Designing a minibinder for a winged helix-turn-helix protein

The target is a winged helix-turn-helix domain-containing protein from Baekduia.

Target sequence: MKDLLNSHRRDTRMGEHEDVWSGPGSMLDPDFLSALGHPARLQALVLFEQRPASARELAALVDLSPSATLYHVRKLRDAGLIEQVDSRQRRAFVERVWRTSTTGWADVERMLTDVAARTP

Starting binder: EIADEIARLARELFRRNKEIKGAPRSPAFRPAKRRFLRLLRAFQGFLRRQRRRRRRRRRRRRR

Here is the predicted structure of the unmutated complex.
Amino acid sequence: MKDLLNSHRRDTRMGEHEDVWSGPGSMLDPDFLSALGHPARLQALVLFEQRPASARELAALVDLSPSATLYHVRKLRDAGLIEQVDSRQRRAFVERVWRTSTTGWADVERMLTDVAARTP
Amino acid sequence: EIADEIARLARELFRRNKEIKGAPRSPAFRPAKRRFLRLLRAFQGFLRRQRRRRRRRRRRRRR
């Protein structure tokens, strides 16, 4: 059972360890860090930024099994870094099309801009 | 390369960040965080350049 006080809140009572980055959407968020913790997921972000793509198209470009590729896509989706933008009817199934999330990266971009302004 | 290093630092910070509430801060924590943020900023810049290239290609194709 996890502690109700330990969430991503900006609590000054416990904030001594978050001095570098205390703004909304902290880059030290465990879910964000976990999502970036595999190079294949960073490679996926590059692809999905270049163009909308399916998990099948990602699997064709990375040297990973289809199941491993779906896991990585799910991890990125759950972290809010990619979003579904389309679906295509294939013969017996629906193929989902993904891109990088503008909302997720807007928060990252804003935070990185703030860090750059504070650290010359 | 950059993706490998970002992933490595993200995993390191994830582990150390989970221990912050009950563990002392390591002298390596701040340098790792600084390096991670620097690399992530470079990666974000790369993604922004990809976004610009995609917009230019769409305009050419629409013509």

All structures and binding outcomes here come from computation, not from experiment.

The first step combines F14Y, F46W and R51E, and computed binding goes down sharply. In the starting binder, Phe14 lies against target Pro30, Leu33 and Ser34, Phe46 meets target Val46, and Arg51 forms salt bridges with target Glu49 and Glu109. A glutamate facing those acids may be repelled, but the variant cannot be placed reliably, so the cause is uncertain. The starting sequence remains the working design.

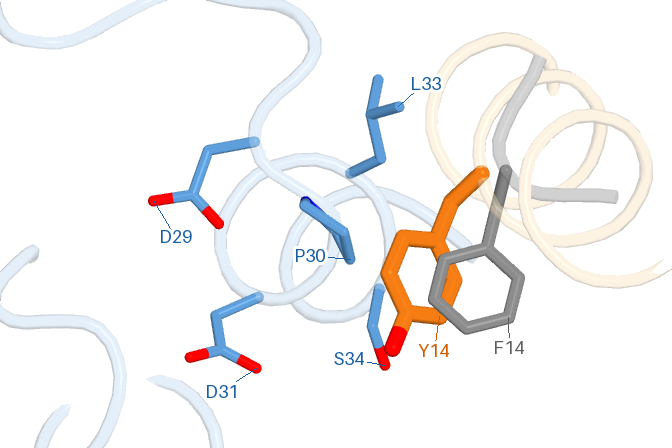
F14Y, overlaid on the earlier pose, with the old side chain gray, the new one orange and target residues including Pro30, Leu33 and Ser34 blue. Each close-up shows one of several predicted models, with close polar atoms joined by dashes; the text counts only contacts that most of the models share.

A3W with F29T is expected to reduce affinity greatly, and both are dropped. Ala3, in the binder's first helix, touches target Leu42, while Phe29, in the second, touches target Leu28. Tryptophan may be too bulky, or threonine too small and polar, but no dependable pose emerges to show which.

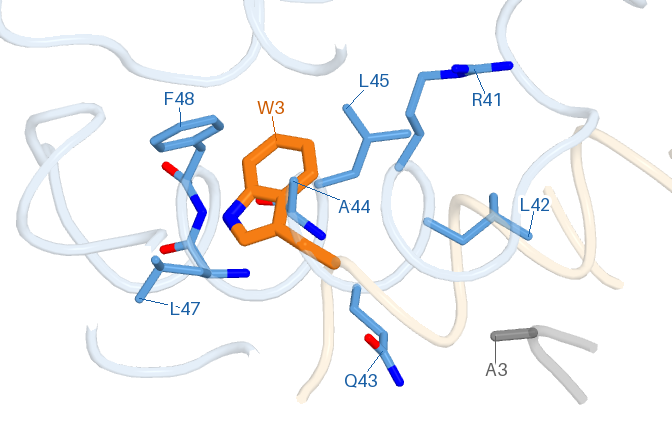
A3W, overlaid on the earlier pose, near target Leu42 and Gln43.

With Q44I alone, predicted binding is improved. This second-helix position gives up a hydrogen bond to target Glu109, but isoleucine stays against that residue and also reaches target Trp105. Nonpolar contact with the indole ring seems worth more than the hydrogen bond. Ile44 enters the working design.

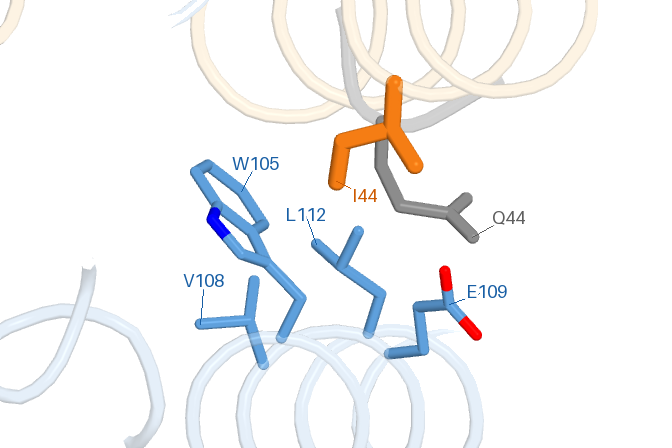
Q44I beside target Trp105 and Glu109.

I6V, A10S and L37M together make the modelled interaction much weaker and are discarded. Val6 still meets target Leu42, and Met37 keeps target Val115 while adding Leu112. Ser10 hydrogen-bonds to the backbone of target Leu33, where alanine simply nestled against Leu33 and Leu36. Burying a hydroxyl among leucines may be costly, though this step does not isolate it.

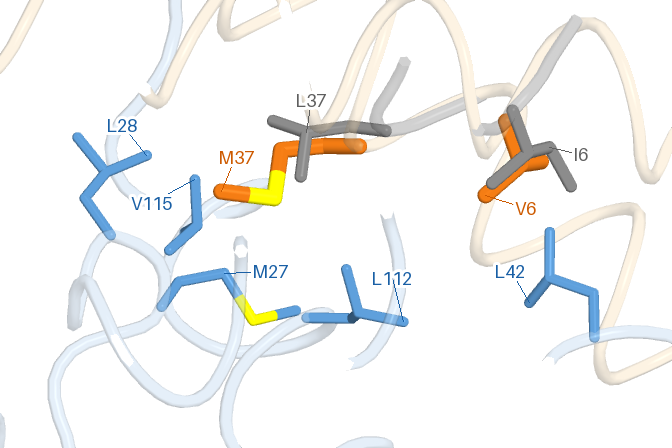
L37M and I6V with target Leu42, Leu112 and Val115.

The pair K33Y and L47M is expected to enhance affinity. Lys33 only grazed the target, whereas tyrosine rests on its Met27 and Leu28. Met47 keeps target Glu49 and trades Val46 for Leu45 and Trp105. Either replacement could help by covering hydrophobic surface, and both are carried forward.

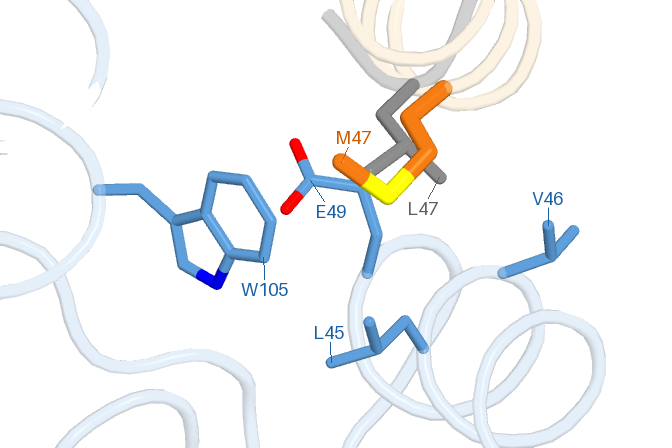
L47M among target Leu45, Val46, Glu49 and Trp105.

R25L leaves predicted binding essentially unchanged. This binder loop residue shifts from target His17 and Glu18 to Trp21, while contacts with target Leu28 and Leu112 lapse elsewhere. Gains and losses may cancel, and Arg25 stays.

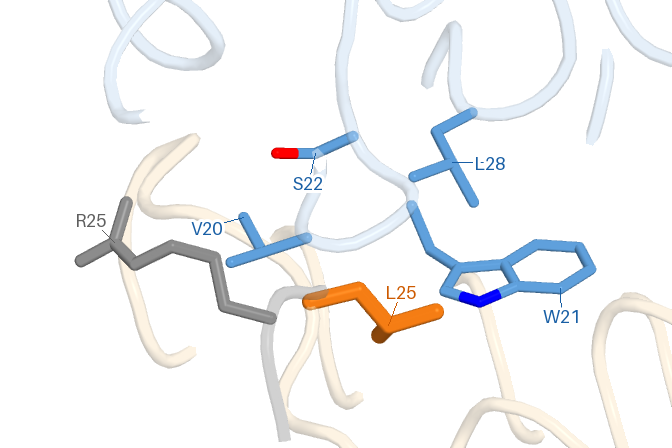
R25L near target Trp21, with the old binder overlaid on the new pose.

Y33N is predicted to be harmful. The short, polar asparagine makes no lasting contact where the tyrosine ring covered target Met27 and Leu28. As a lone replacement, it shows that Tyr33 contributes in the model, and the tyrosine is retained.

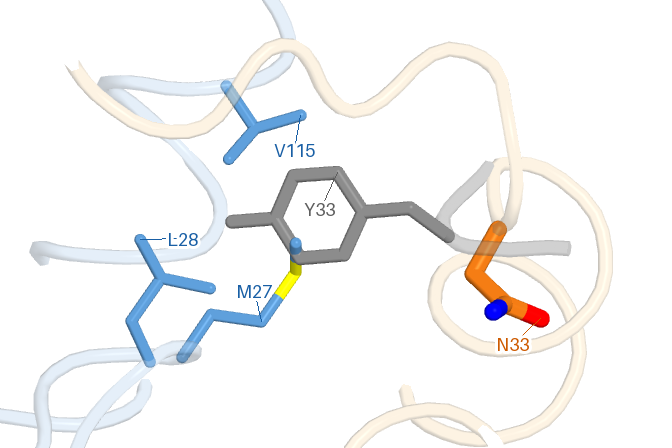
Y33N beside target Met27, Leu28 and Val115.

After R41L, computed binding holds about level. Binder Arg41 leans on target Leu112 and hydrogen-bonds to its backbone, whereas leucine hardly reaches it. Those contacts apparently add little, though the working design keeps arginine.

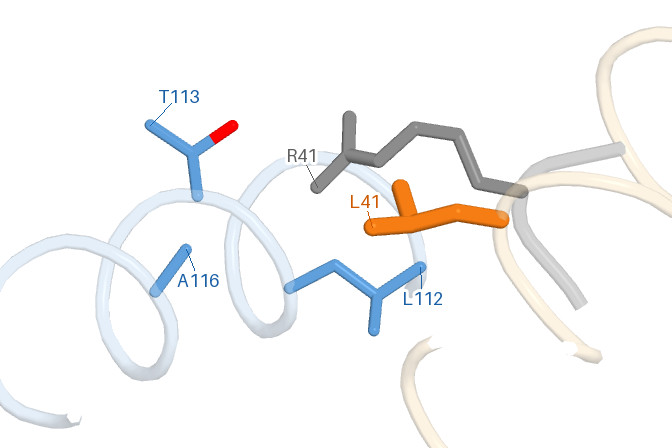
R41L near target Leu112, Thr113 and Ala116.

When A7L is paired with L40I, predicted binding is greatly reduced, and neither is adopted. Binder Ala7 sits close against target Gly37, His38 and Pro39, and Leu40 lies on target Phe32 and Leu112. Leucine may not fit where a methyl group did, and isoleucine branches nearer the backbone than leucine. Without a trustworthy pose, both explanations remain conjecture.

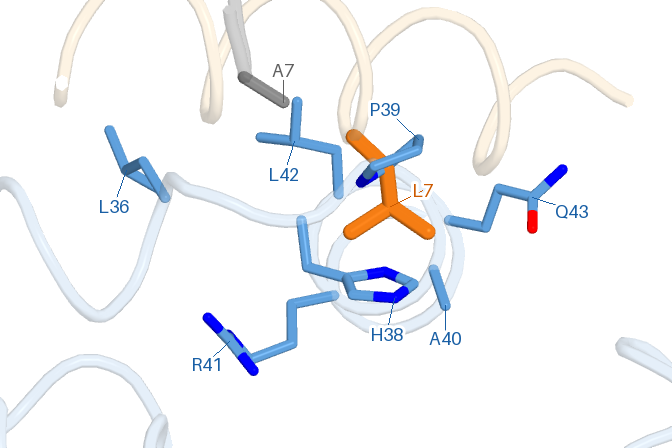
A7L, overlaid on the earlier pose, near target His38 and Pro39.

With I44N and R54Q, the modelled interaction gets far weaker, so the working design stands. Asn44 hydrogen-bonds to target Trp105 in place of isoleucine's nonpolar contact, and Gln54 nearly loses touch with target Gln50. The salt bridge from binder Arg48 to target Glu109 also disappears. The earlier Q44I result suggests that polarity at position 44 is part of the cost.

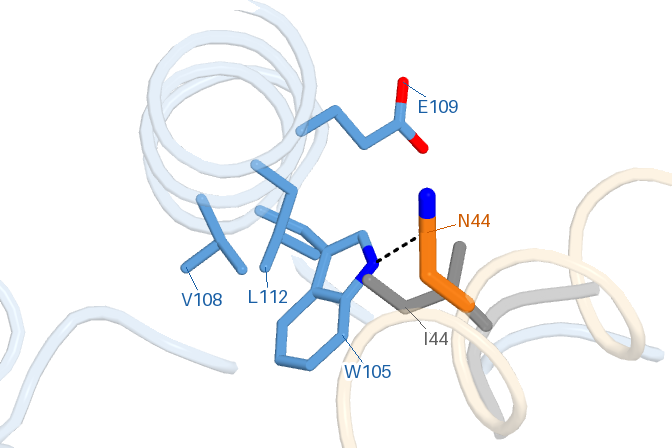
I44N with target Trp105, Glu109 and Leu112.

F29M with R54S is predicted to be harmless, but brings no gain and is set aside. The binder loses the contacts of Phe29 with target Leu28 and of Arg54 with target Gln50, which suggests that neither is essential.

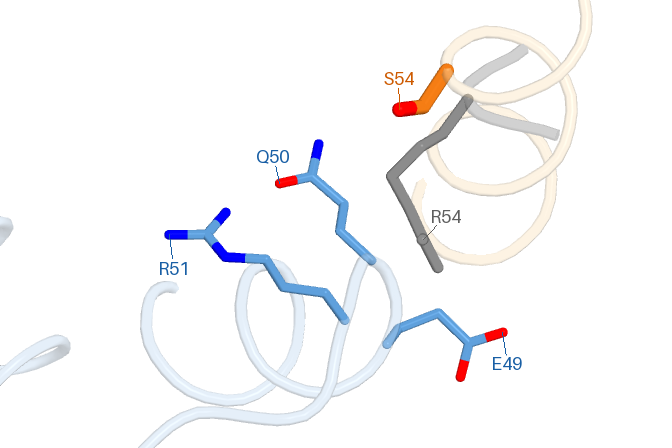
R54S near target Glu49 and Gln50.

Under R11E, L37D and R41F, computed binding goes down, and none is kept. Glu11 loses arginine's hydrogen bond to the backbone of target Gly37, while Phe41 still touches target Leu112. Asp37 leaves target Met27 and Val115 and hydrogen-bonds to Trp21 and the Gly25 backbone. These new bonds may not repay the cost of putting a charge in a hydrophobic site.

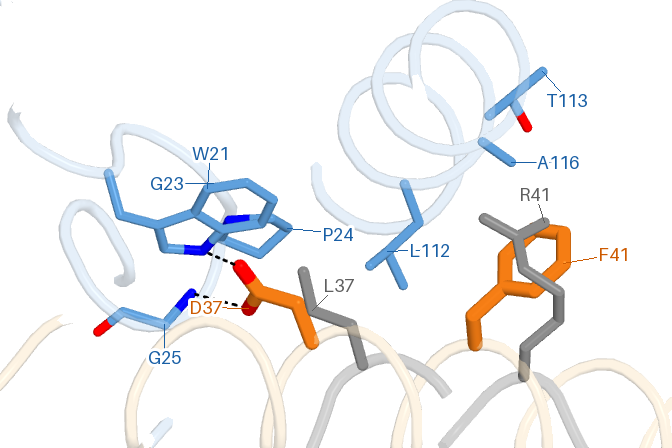
L37D and R41F with target Trp21, Gly25 and Leu112.

A3I, I6V and R51K are jointly predicted to be helpful, and all enter the working design. Ile3 extends beyond target Leu42 to Pro39 and Gln43, and Val6 maintains its contact with Leu42. Lys51 gives up the salt bridge to target Glu49 but lies along Glu49 and Gln50. Wider coverage by Ile3 is a plausible, unproven source of the gain. I6V has now accompanied both a loss and a gain, so its own effect is unclear.

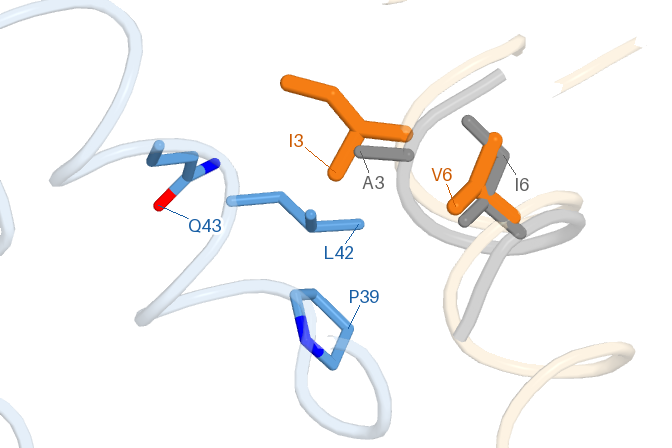
A3I and I6V against target Pro39, Leu42 and Gln43.

F29W plus I44M is expected to reduce affinity and is not retained. Trp29 meets target Leu28 as phenylalanine did. Met44 adds target Val108 and Leu112 to Trp105 and Glu109, but binder Leu40 loses its hold on Leu112. The longer side chain may gain contacts at a neighbour's expense, although the tryptophan could also be responsible.

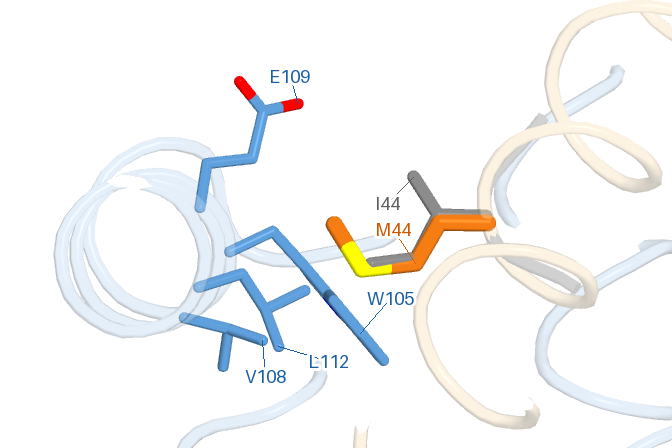
I44M among target Trp105, Val108, Glu109 and Leu112.

With I20Q and R54A, the modelled interaction gets stronger, and both are kept. Position 20, in the binder's first helix, has no stable target contact before or after. Ala54 touches target Gln50, which Arg54 had ceased to contact steadily, and binder Met47 gains target Val46. These small shifts do not clearly explain the result.

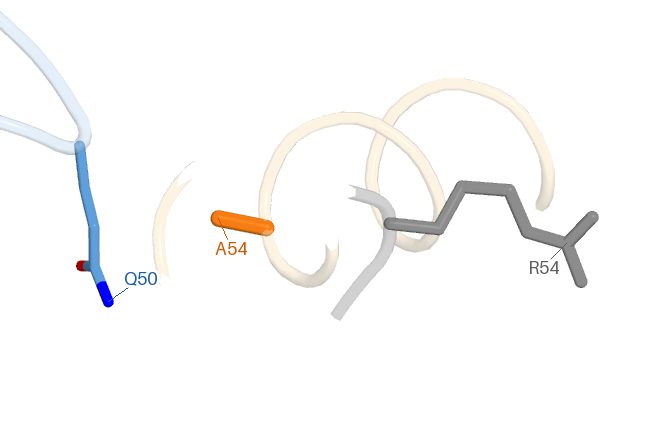
R54A beside target Gln50, with the old binder overlaid on the new pose.

F43W reduces predicted binding. Binder Phe43 lies on target Leu42, Leu45 and Val46, and tryptophan keeps these while adding Trp105. The contacts alone do not account for the loss; perhaps the larger ring fits less comfortably. Phenylalanine stays.

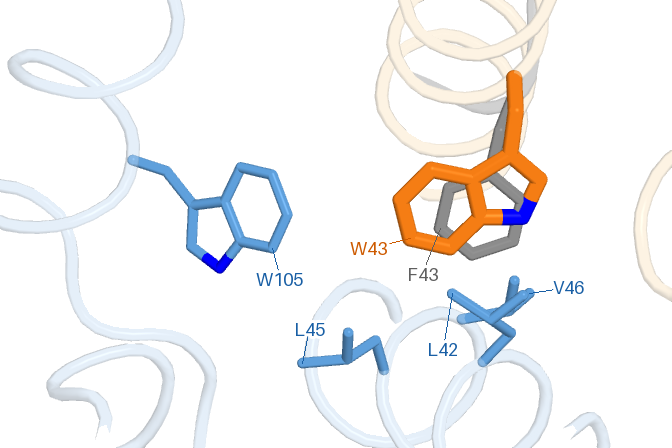
F43W among target Leu42, Leu45, Val46 and Trp105.

K21G and G22A leave computed binding about where it was. Neither binder loop position engages the target steadily, before or after, and the working design is left as it is.

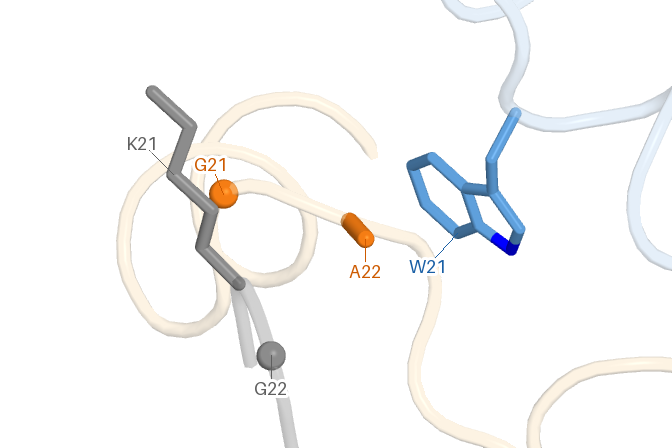
K21G and G22A, shown with target Trp21.

The best design carries A3I, I6V, I20Q, K33Y, Q44I, L47M, R51K and R54A. Its predicted binding is greatly improved over the start, and its interface is modelled with confidence.

Final binder: EIIDEVARLARELFRRNKEQKGAPRSPAFRPAYRRFLRLLRAFIGFMRRQKRRARRRRRRRRR

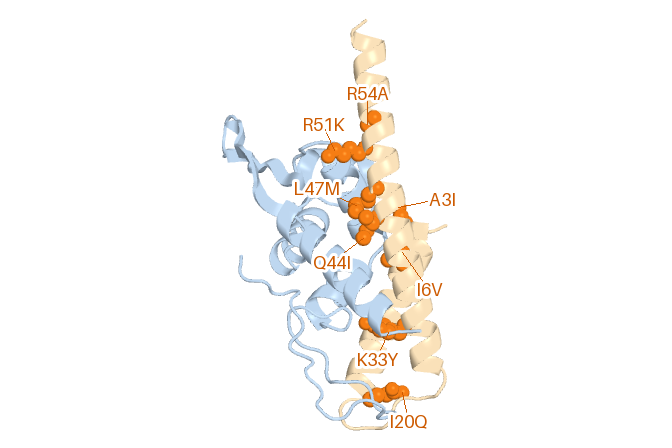
The final complex, with the target pale blue, the binder pale orange and side chains that differ from the start as orange spheres.

The predictions favor two binder helices presenting a largely nonpolar face. On the first, they favor Ile3 and Val6 at target Leu42, alanines at positions 7 and 10 against target Leu36 to Pro39, and Phe14 by target Pro30 and Leu33. On the second, they favor aromatic Tyr33 over target Met27 and Leu28, leucines at 37 and 40 by target Leu112, and Phe43, Ile44 and Met47 across target Leu45, Val46 and Trp105. Binder Arg11 adds a hydrogen bond to the target backbone, and Arg48 a salt bridge to target Glu109.

The evidence is cleanest for Tyr33, Phe43 and Ile44, each tested alone, whereas the loop replacements and R41L matter little. The predictions disfavor a small polar residue at 33, tryptophan at 43 and polar amides at 44. Less certainly, since these came in groups, they disfavor tryptophan at 3, added bulk at 7, a hydroxyl at 10 and acids at 11, 37 or 51.